# Changing a minibinder against a haloacid dehalogenase-like hydrolase

The target is a haloacid dehalogenase-like hydrolase from unclassified Eubacteriales.

Target sequence: MRIDVYDFDGTIYDGDSTVDFTRFCLRRHPGVLAGLPKFLGTSLLLAAGRRSLTQFKSVLFGEMARRFNLETEAELFWQAEATRAKLGKWFFDRPRDLPIVIASASPEFELQYAAKLLGVPTLIGTKCDVKTGALIGKNCKGEEKLRRIEQNIGPFEIRAMYTDDAKADGPLLAAAQEGYIVTHGALALFQG

Starting binder sequence: EDSLLTDERFKRIVKRYLKRVAREMKEDDDESDDDKEEKKQQIAFLIYVLFGDDAKEVAAEIF

This is the structural model for those sequences.
């Protein structure tokens, strides 16, 4: 199957959607901040080498999931005009003659509504148990993006890869026939 | 006001705490560069979540 692949944060979305989603939730549900001493204490365990970024985010999403429905909040987040304004208009000018895949390190539950707004049925992201907030499996980053795409659609070839971070998406850029670096919607051909 | 996220006393306390955490991370000579970068990313995530538009300035103070 021949496809075009897009990173999401910093590429289609101008910023970090997981940060913006988390801030959106904290403003609407300030009770999550009652868990802040726990988050800060976990940061010391992190400094001691006892936690990964995935484990840390899982603690935060867990506190959120205990107080509200994560999927409902993600839907509300993407309904907000300020959020949708950060979706790059340049994306809608790109070819749609091949299937499009969005491959992101951000949680799938968070991005599912953005993918619908963009008309992209294939979204590959980090898995999350929305009932507990726990992030599941490997972070969908780098080589893992290639593995997860193949698991979803079978054997594939990449025509174009779009990313804002050539280092992070090096494996995808190396596998693509054409690579593009995106800087605030301006596209530059990746030269390797 | 609308939330603790805009309270200046809260911000100062959190910033001071994160500075201490970041300093302890830098002083661990036994960790790999990848482990240090992962920890920095976790602190940066907190800075951006808690400080919003001020986060770049706060990150510069902390790192």
């Amino acid at each position: 199957m021949r496809i075009d692949v897009y990173d999401f944060d910093g590429t289609i979305y101008d910023g970090d959607s997981t940060v913006d989603f988390t801030r959106f939730c904290l403003r609407r549900h300030p009770g999550v901040l009652a868990g802040l001493p726990k988050f800060l204490g976990t940061s010391l365990l992190l400094a001691a080498g006892r936690r990964s970024l995935t484990q840390f985010k899982s603690v935060l999403f867990g506190e959120m999931a205990r107080r509200f429905n994560l999927e409902t909040e993600a839907e509300l987040f993407w309904q907000a005009e300020a959020t949708r304004a950060k979706l790059g208009k340049w994306f809608f000018d790109r070819p749609r003659d091949l299937p499009i895949v969005i491959a992101s390190a951000s949680p799938e539950f968070e991005l599912q509504y953005a993918a619908k707004l963009l008309g992209v049925p294939t979204l590959i992201g980090t898995k999350c148990d929305v009932k507990t907030g726990a992030l599941i499996g490997k972070n969908c980053k780098g080589e893992e993006k290639l593995r997860r795409i193949e698991q979803n659609i079978g054997p594939f070839e990449i025509r174009a890869m779009y990313t804002d971070d050539a280092k992070a998406d090096g494996p995808l850029l190396a596998a693509a026939q054409e690579g593009y670096i995106v800087t605030h919607g301006a596209l530059a051909l990746f030269q390797g | 006001e609308d939330s603790l996220l805009t309270d200046e006393r809260f911000k100062r306390i959190v910033k001071r705490y994160l500075k201490r955490v970041a300093r302890e991370m830098k002083e661990d000579d036994d960790e790999s560069d990848d482990d240090k970068e992962e920890k920095k990313q976790q602190i940066a995530f907190l800075i951006y979540v808690l400080f919003g538009d001020d986060a770049k300035e706060v990150a510069a103070e902390i790192f």

All structures and binding outcomes here are computed predictions, not laboratory measurements.

1. Checked in silico, Y17H/L18I/L46I looks like a downgrade from the starting design. In the binder's first helix, Y17 lies against target L40 and hydrogen-bonds to its backbone, whereas the shorter histidine hardly reaches it. Binder I18 loses leucine's light touch on L40, while I46, in the second helix, still meets target F56. Binder K39 also lets go of target L46. A looser hold on L40 is a plausible cause, though the three changes cannot be separated.

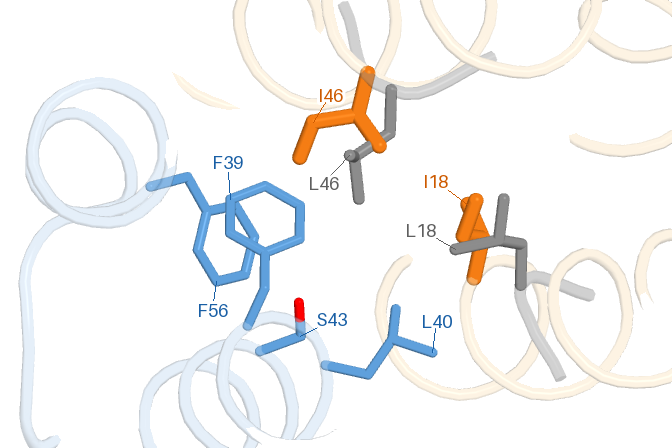
Binder changes L46I and L18I near target F39, L40, S43 and F56, with old side chains in gray, new ones in orange and target residues in blue. Here and below, any dashes link polar atoms that lie close in one sampled model; the text follows the consensus of the predictions, so the two can differ.

2. Swapping in V14A is predicted to leave binding about as good as before, and the starting design stays. Trimming this first-helix valine removes only a glancing contact with target L36. Binder K39 again loses its packing and backbone hydrogen bond with target L46, which suggests that this loss alone costs little.

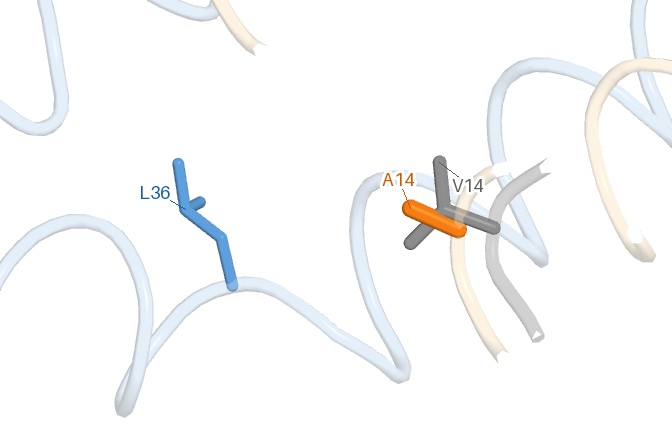
Binder change V14A beside target L36.

3. Relative to the best design so far, L5F/L18T/V49N makes the predicted interaction much weaker. Beforehand, binder L5 in the opening loop rests on target L33, and binder L18 grazes target L40. Binder V49, in the second helix, sits against target V19 and T22, with a backbone hydrogen bond to R23. The variant cannot be placed reliably, so its contacts are unknown. Burying a polar amide in place of valine may be costly, but the other changes could contribute.

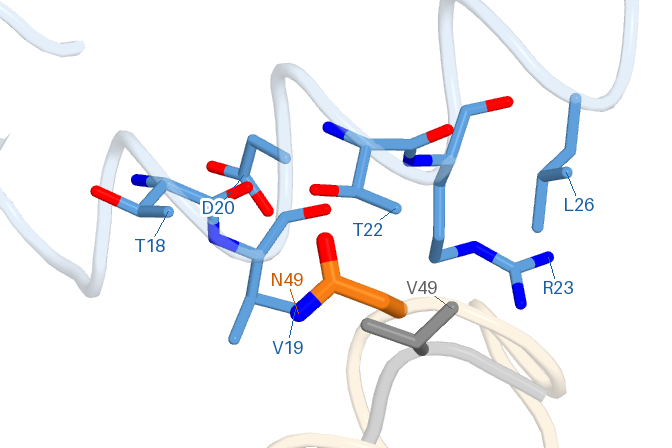
Binder change V49N laid onto the earlier design's pose, among target T18, V19, D20, T22, R23 and L26.

4. Tested computationally, V49M looks like a large downgrade. This change alone leaves the binder without a dependable placement. Methionine is hydrophobic like valine but longer and more flexible, so the likely lesson is that the space by target V19 and T22 needs a compact side chain.

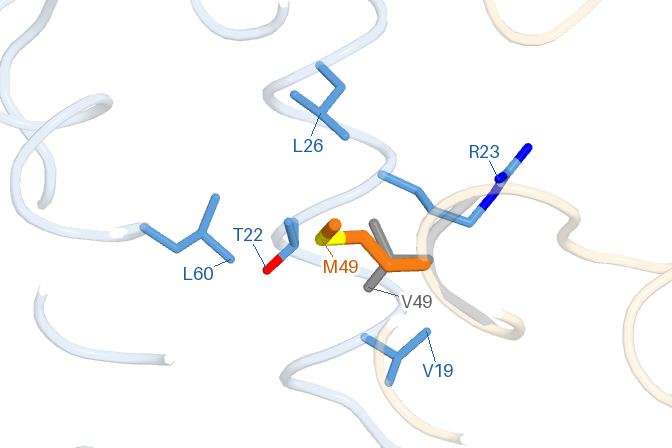
Binder change V49M with target V19, T22, R23, L26 and L60.

5. Swapping in L4R should leave an equally good binder, by the prediction, and the change is not kept. Arginine at this loop position leans on target L33 as leucine does. Its hydrocarbon stem probably supplies the packing while its charged tip stays in water.

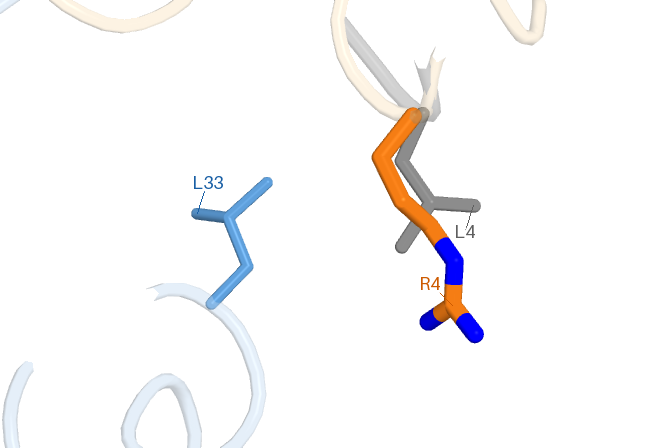
Binder change L4R beside target L33.

6. Compared with the best design so far, V49L/G52Y makes the modelled interaction far weaker. No trustworthy arrangement of the complex emerges. Leucine adds bulk where valine meets target V19 and T22, echoing the methionine result. Tyrosine replaces a loop glycine that just brushes target R23, and could add crowding or backbone strain of its own.

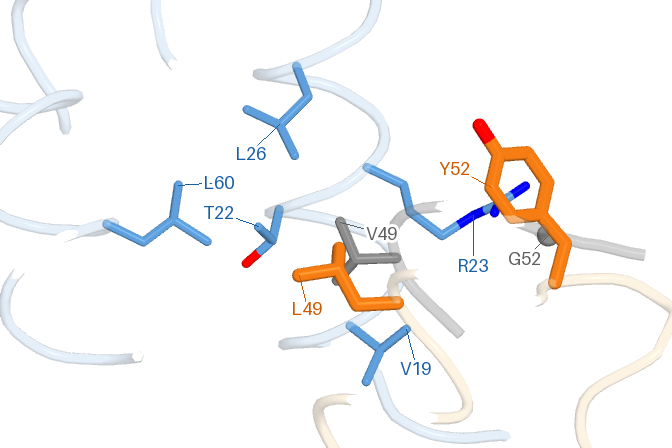
Binder changes V49L/G52Y with target V19, T22, R23, L26 and L60.

7. Checked in silico, L4A/M25K/Y48V looks like a downgrade. Binder A4 still touches target L33, and binder V48 still touches target V19, but lysine at first-helix position 25 gives up methionine's packing on target A47. The binder shifts, and its K39 loses target L46. Reduced hydrophobic coverage may explain the result, without singling out one change. The starting design remains the best so far.

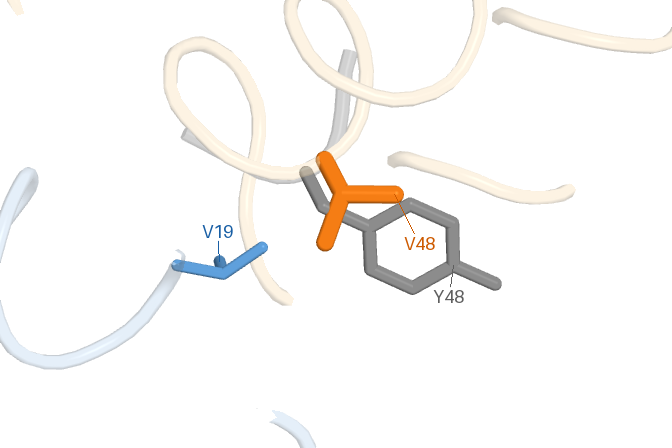
Binder change Y48V beside target V19.

8. Swapping in Y48F/V49A is expected to give a stronger binder, and both changes carry forward. The local contacts actually thin out: binder F48 only skims target V19 and R23, while binder A49 loses V19 but keeps T22 and the backbone hydrogen bond to R23. The binder repositions, so that its E1 forms a salt bridge with target R27, and its L4 and L5 meet target P30 and R23, respectively. In exchange, binder L5 leaves target L33, F10 leaves target L36, and K39 loses its hydrogen bond to target L46. The smaller side chains may allow better seating overall, but neither can be credited alone.

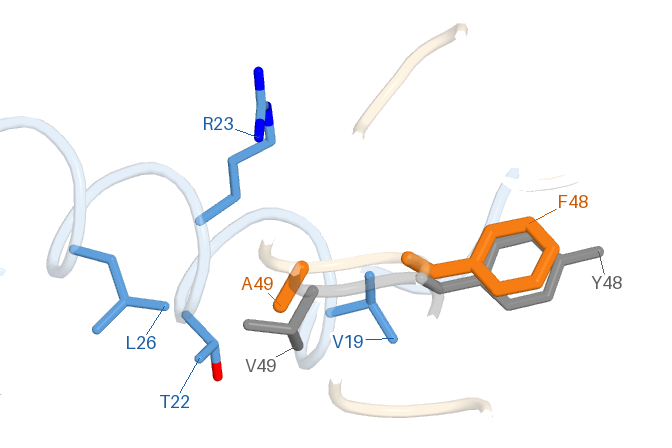
Binder changes Y48F/V49A with target V19, T22, R23 and L26.

9. Relative to the best design so far, Q42G makes the predicted interaction stronger, and it is kept. In the preceding design, this second-helix glutamine hydrogen-bonds to the backbone of target R51 and presses on L53 and F56. Glycine makes only faint contact with target L46, L53 and F56. The binder shifts again, giving up its new loop contacts as its L5 returns to target L33, while its E24 reaches target A47 and its E38 reaches target L53. Glycine usually destabilizes a helix, so the gain may come from clearing room for a better fit.

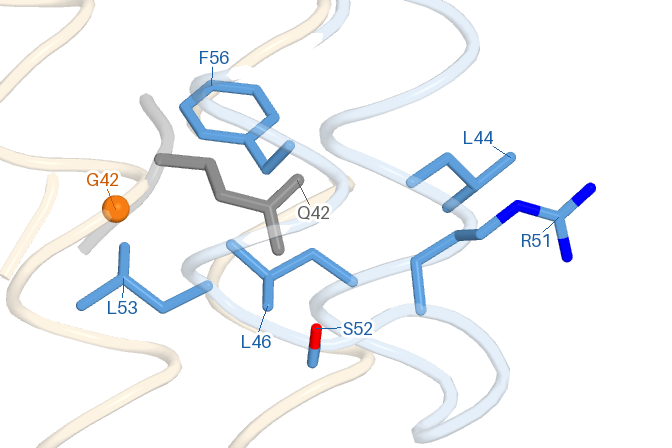
Binder change Q42G with target L44, L46, R51, S52, L53 and F56.

10. Assessed by computation, V21R/G42F/A49D looks like a severe downgrade. Its position on the target is too uncertain to read contacts from. Arginine replaces a first-helix valine lying against target S43 and L44, phenylalanine adds bulk near target L53 and F56, and aspartate brings charge to the snug site by target T22. Any of these could disrupt the fit.

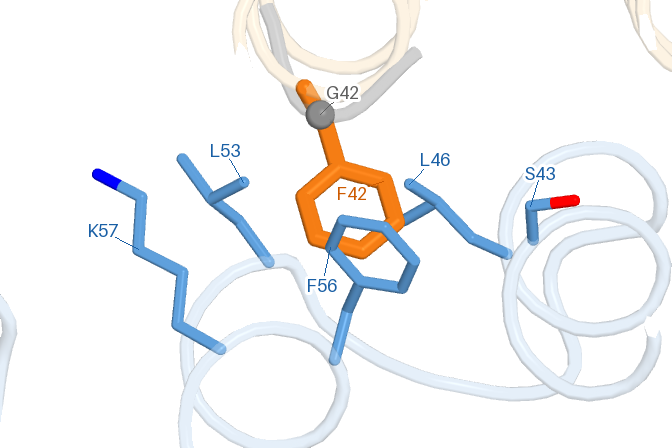
Binder change G42F laid onto the earlier design's pose, with target S43, L46, L53, F56 and K57.

11. Introducing L18H/F45A/F48Y is predicted to leave a far weaker binder. Again, no reliable complex results. Binder F45, in the second helix, normally spans target T18, V19, K57 and L60, a surface alanine cannot cover. That makes F45A the leading suspect, although L18H adds polarity against target L40, and F48Y restores a hydroxyl near target V19.

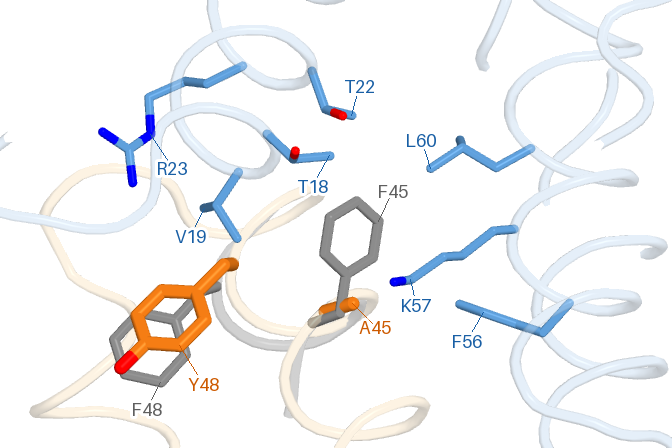
Binder changes F45A/F48Y with target T18, V19, T22, R23, F56, K57 and L60.

12. Against the best design so far, Y17E/V21A/K39R makes the computed interaction much weaker. Binder E17 still touches target L40 but lacks tyrosine's hydrogen bond, and A21 retains only a light touch around target S43 and L44. Binder E24 loses target L44 and A47, and F48 loses target V19. There are gains too: second-helix R39 keeps lysine's contacts and adds target A48 and G49, binder D34 pairs with target K167, and binder F45 reaches target F56. These apparently cannot offset the looser first helix.

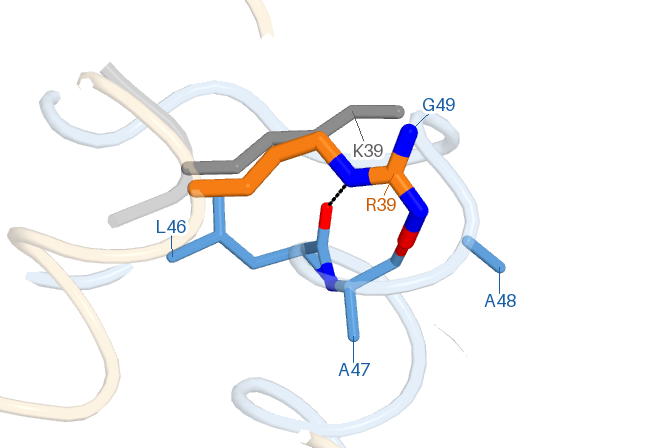
Binder change K39R with target L46, A47, A48 and G49.

13. Checked in silico, T6L/F10Q/A49V looks like an upgrade, and all three changes carry forward. The restored valine regains target V19 while keeping T22 and the backbone hydrogen bond to R23. In the binder's loop, L6 now grazes target L36, and D2 gains a salt bridge with target R23. First-helix position 10 has no steady contact before or after. Valine may fill its site better in this background, but alanine also appeared in an improved design, so neither is shown to be superior by itself.

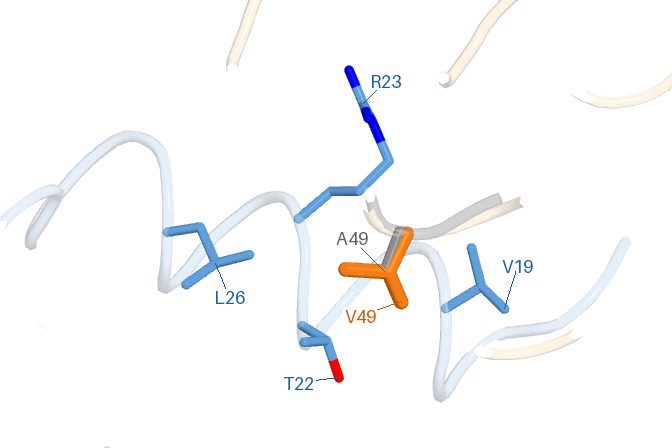
Binder change A49V with target V19, T22, R23 and L26.

14. Swapping in E24I/F48R is expected to leave binding about the same, so neither change is kept. In the first helix, isoleucine makes lighter contact than glutamate with target L44, A47 and A48. Binder R48 preserves the packing on target V19 and adds a salt bridge to target D16. The loss and gain may cancel, or both may be small, as exposed salt bridges often are.

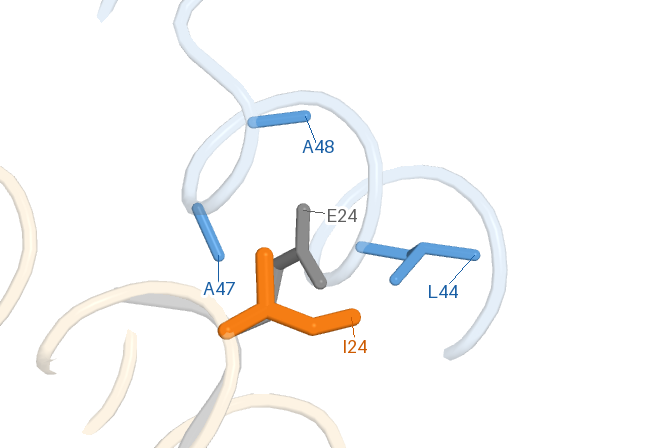
Binder change E24I with target L44, A47 and A48.

15. Relative to the best design so far, L5I/Y17I makes the predicted interaction neither stronger nor weaker, and it is set aside. Binder I5 holds target L26 and L33 but loses R23 and R27. Binder I17 stays against target L40 without the hydrogen bond. Since the designs with histidine or glutamate here fare worse, hydrophobic contact may matter more than that bond, though none of these changes is tested alone.

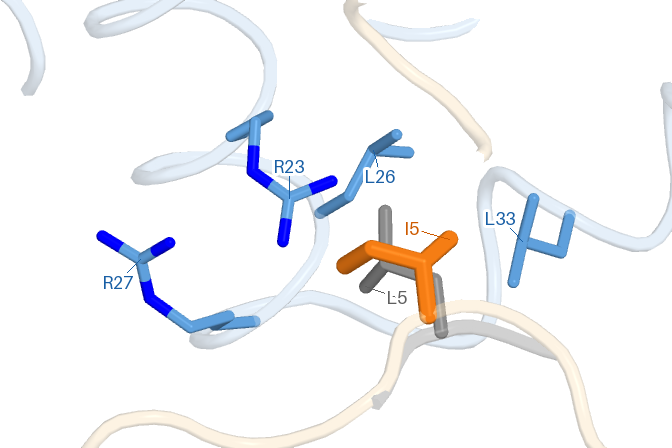
Binder change L5I with target R23, L26, R27 and L33.

The best design overall is design 13, predicted to bind far better than the start and with a confidently modelled interface. Its net changes are T6L/F10Q/Q42G/Y48F, since position 49 returns to valine.

Final binder sequence: EDSLLLDERQKRIVKRYLKRVAREMKEDDDESDDDKEEKKQGIAFLIFVLFGDDAKEVAAEIF

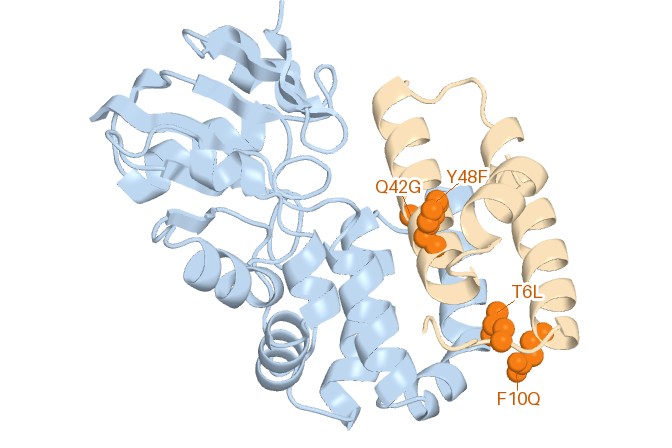
The whole final complex, with the target in pale blue, the binder in pale orange and the side chains that differ from the start as orange spheres.

The predictions favor a binder that covers this target's largely hydrophobic helical surface without crowding it. On the binder's second helix, that means a large nonpolar side chain such as F45 over target T18, V19, K57 and L60, glycine at position 42, and compact valine or alanine at 49 beside target T22. Binder L46 and L50 extend the packing to target F39, F56 and L36, while K39 hydrogen-bonds to the backbone of target A47. Position 48 appears to accept phenylalanine or arginine against target V19.

On the first helix, the favored design places Y17, V14 and L18 against target L40, and V21 and E24 against target L44. The opening loop looks more tolerant, contributing hydrophobic L5 and a salt bridge from D2 to target R23.

The clearest thing to avoid is a longer side chain at binder position 49. With less certainty, because the changes come in groups, the predictions also disfavor polar or charged residues at 17, 18, 21 and 49, bulk at 42, and alanine at 21 or 45.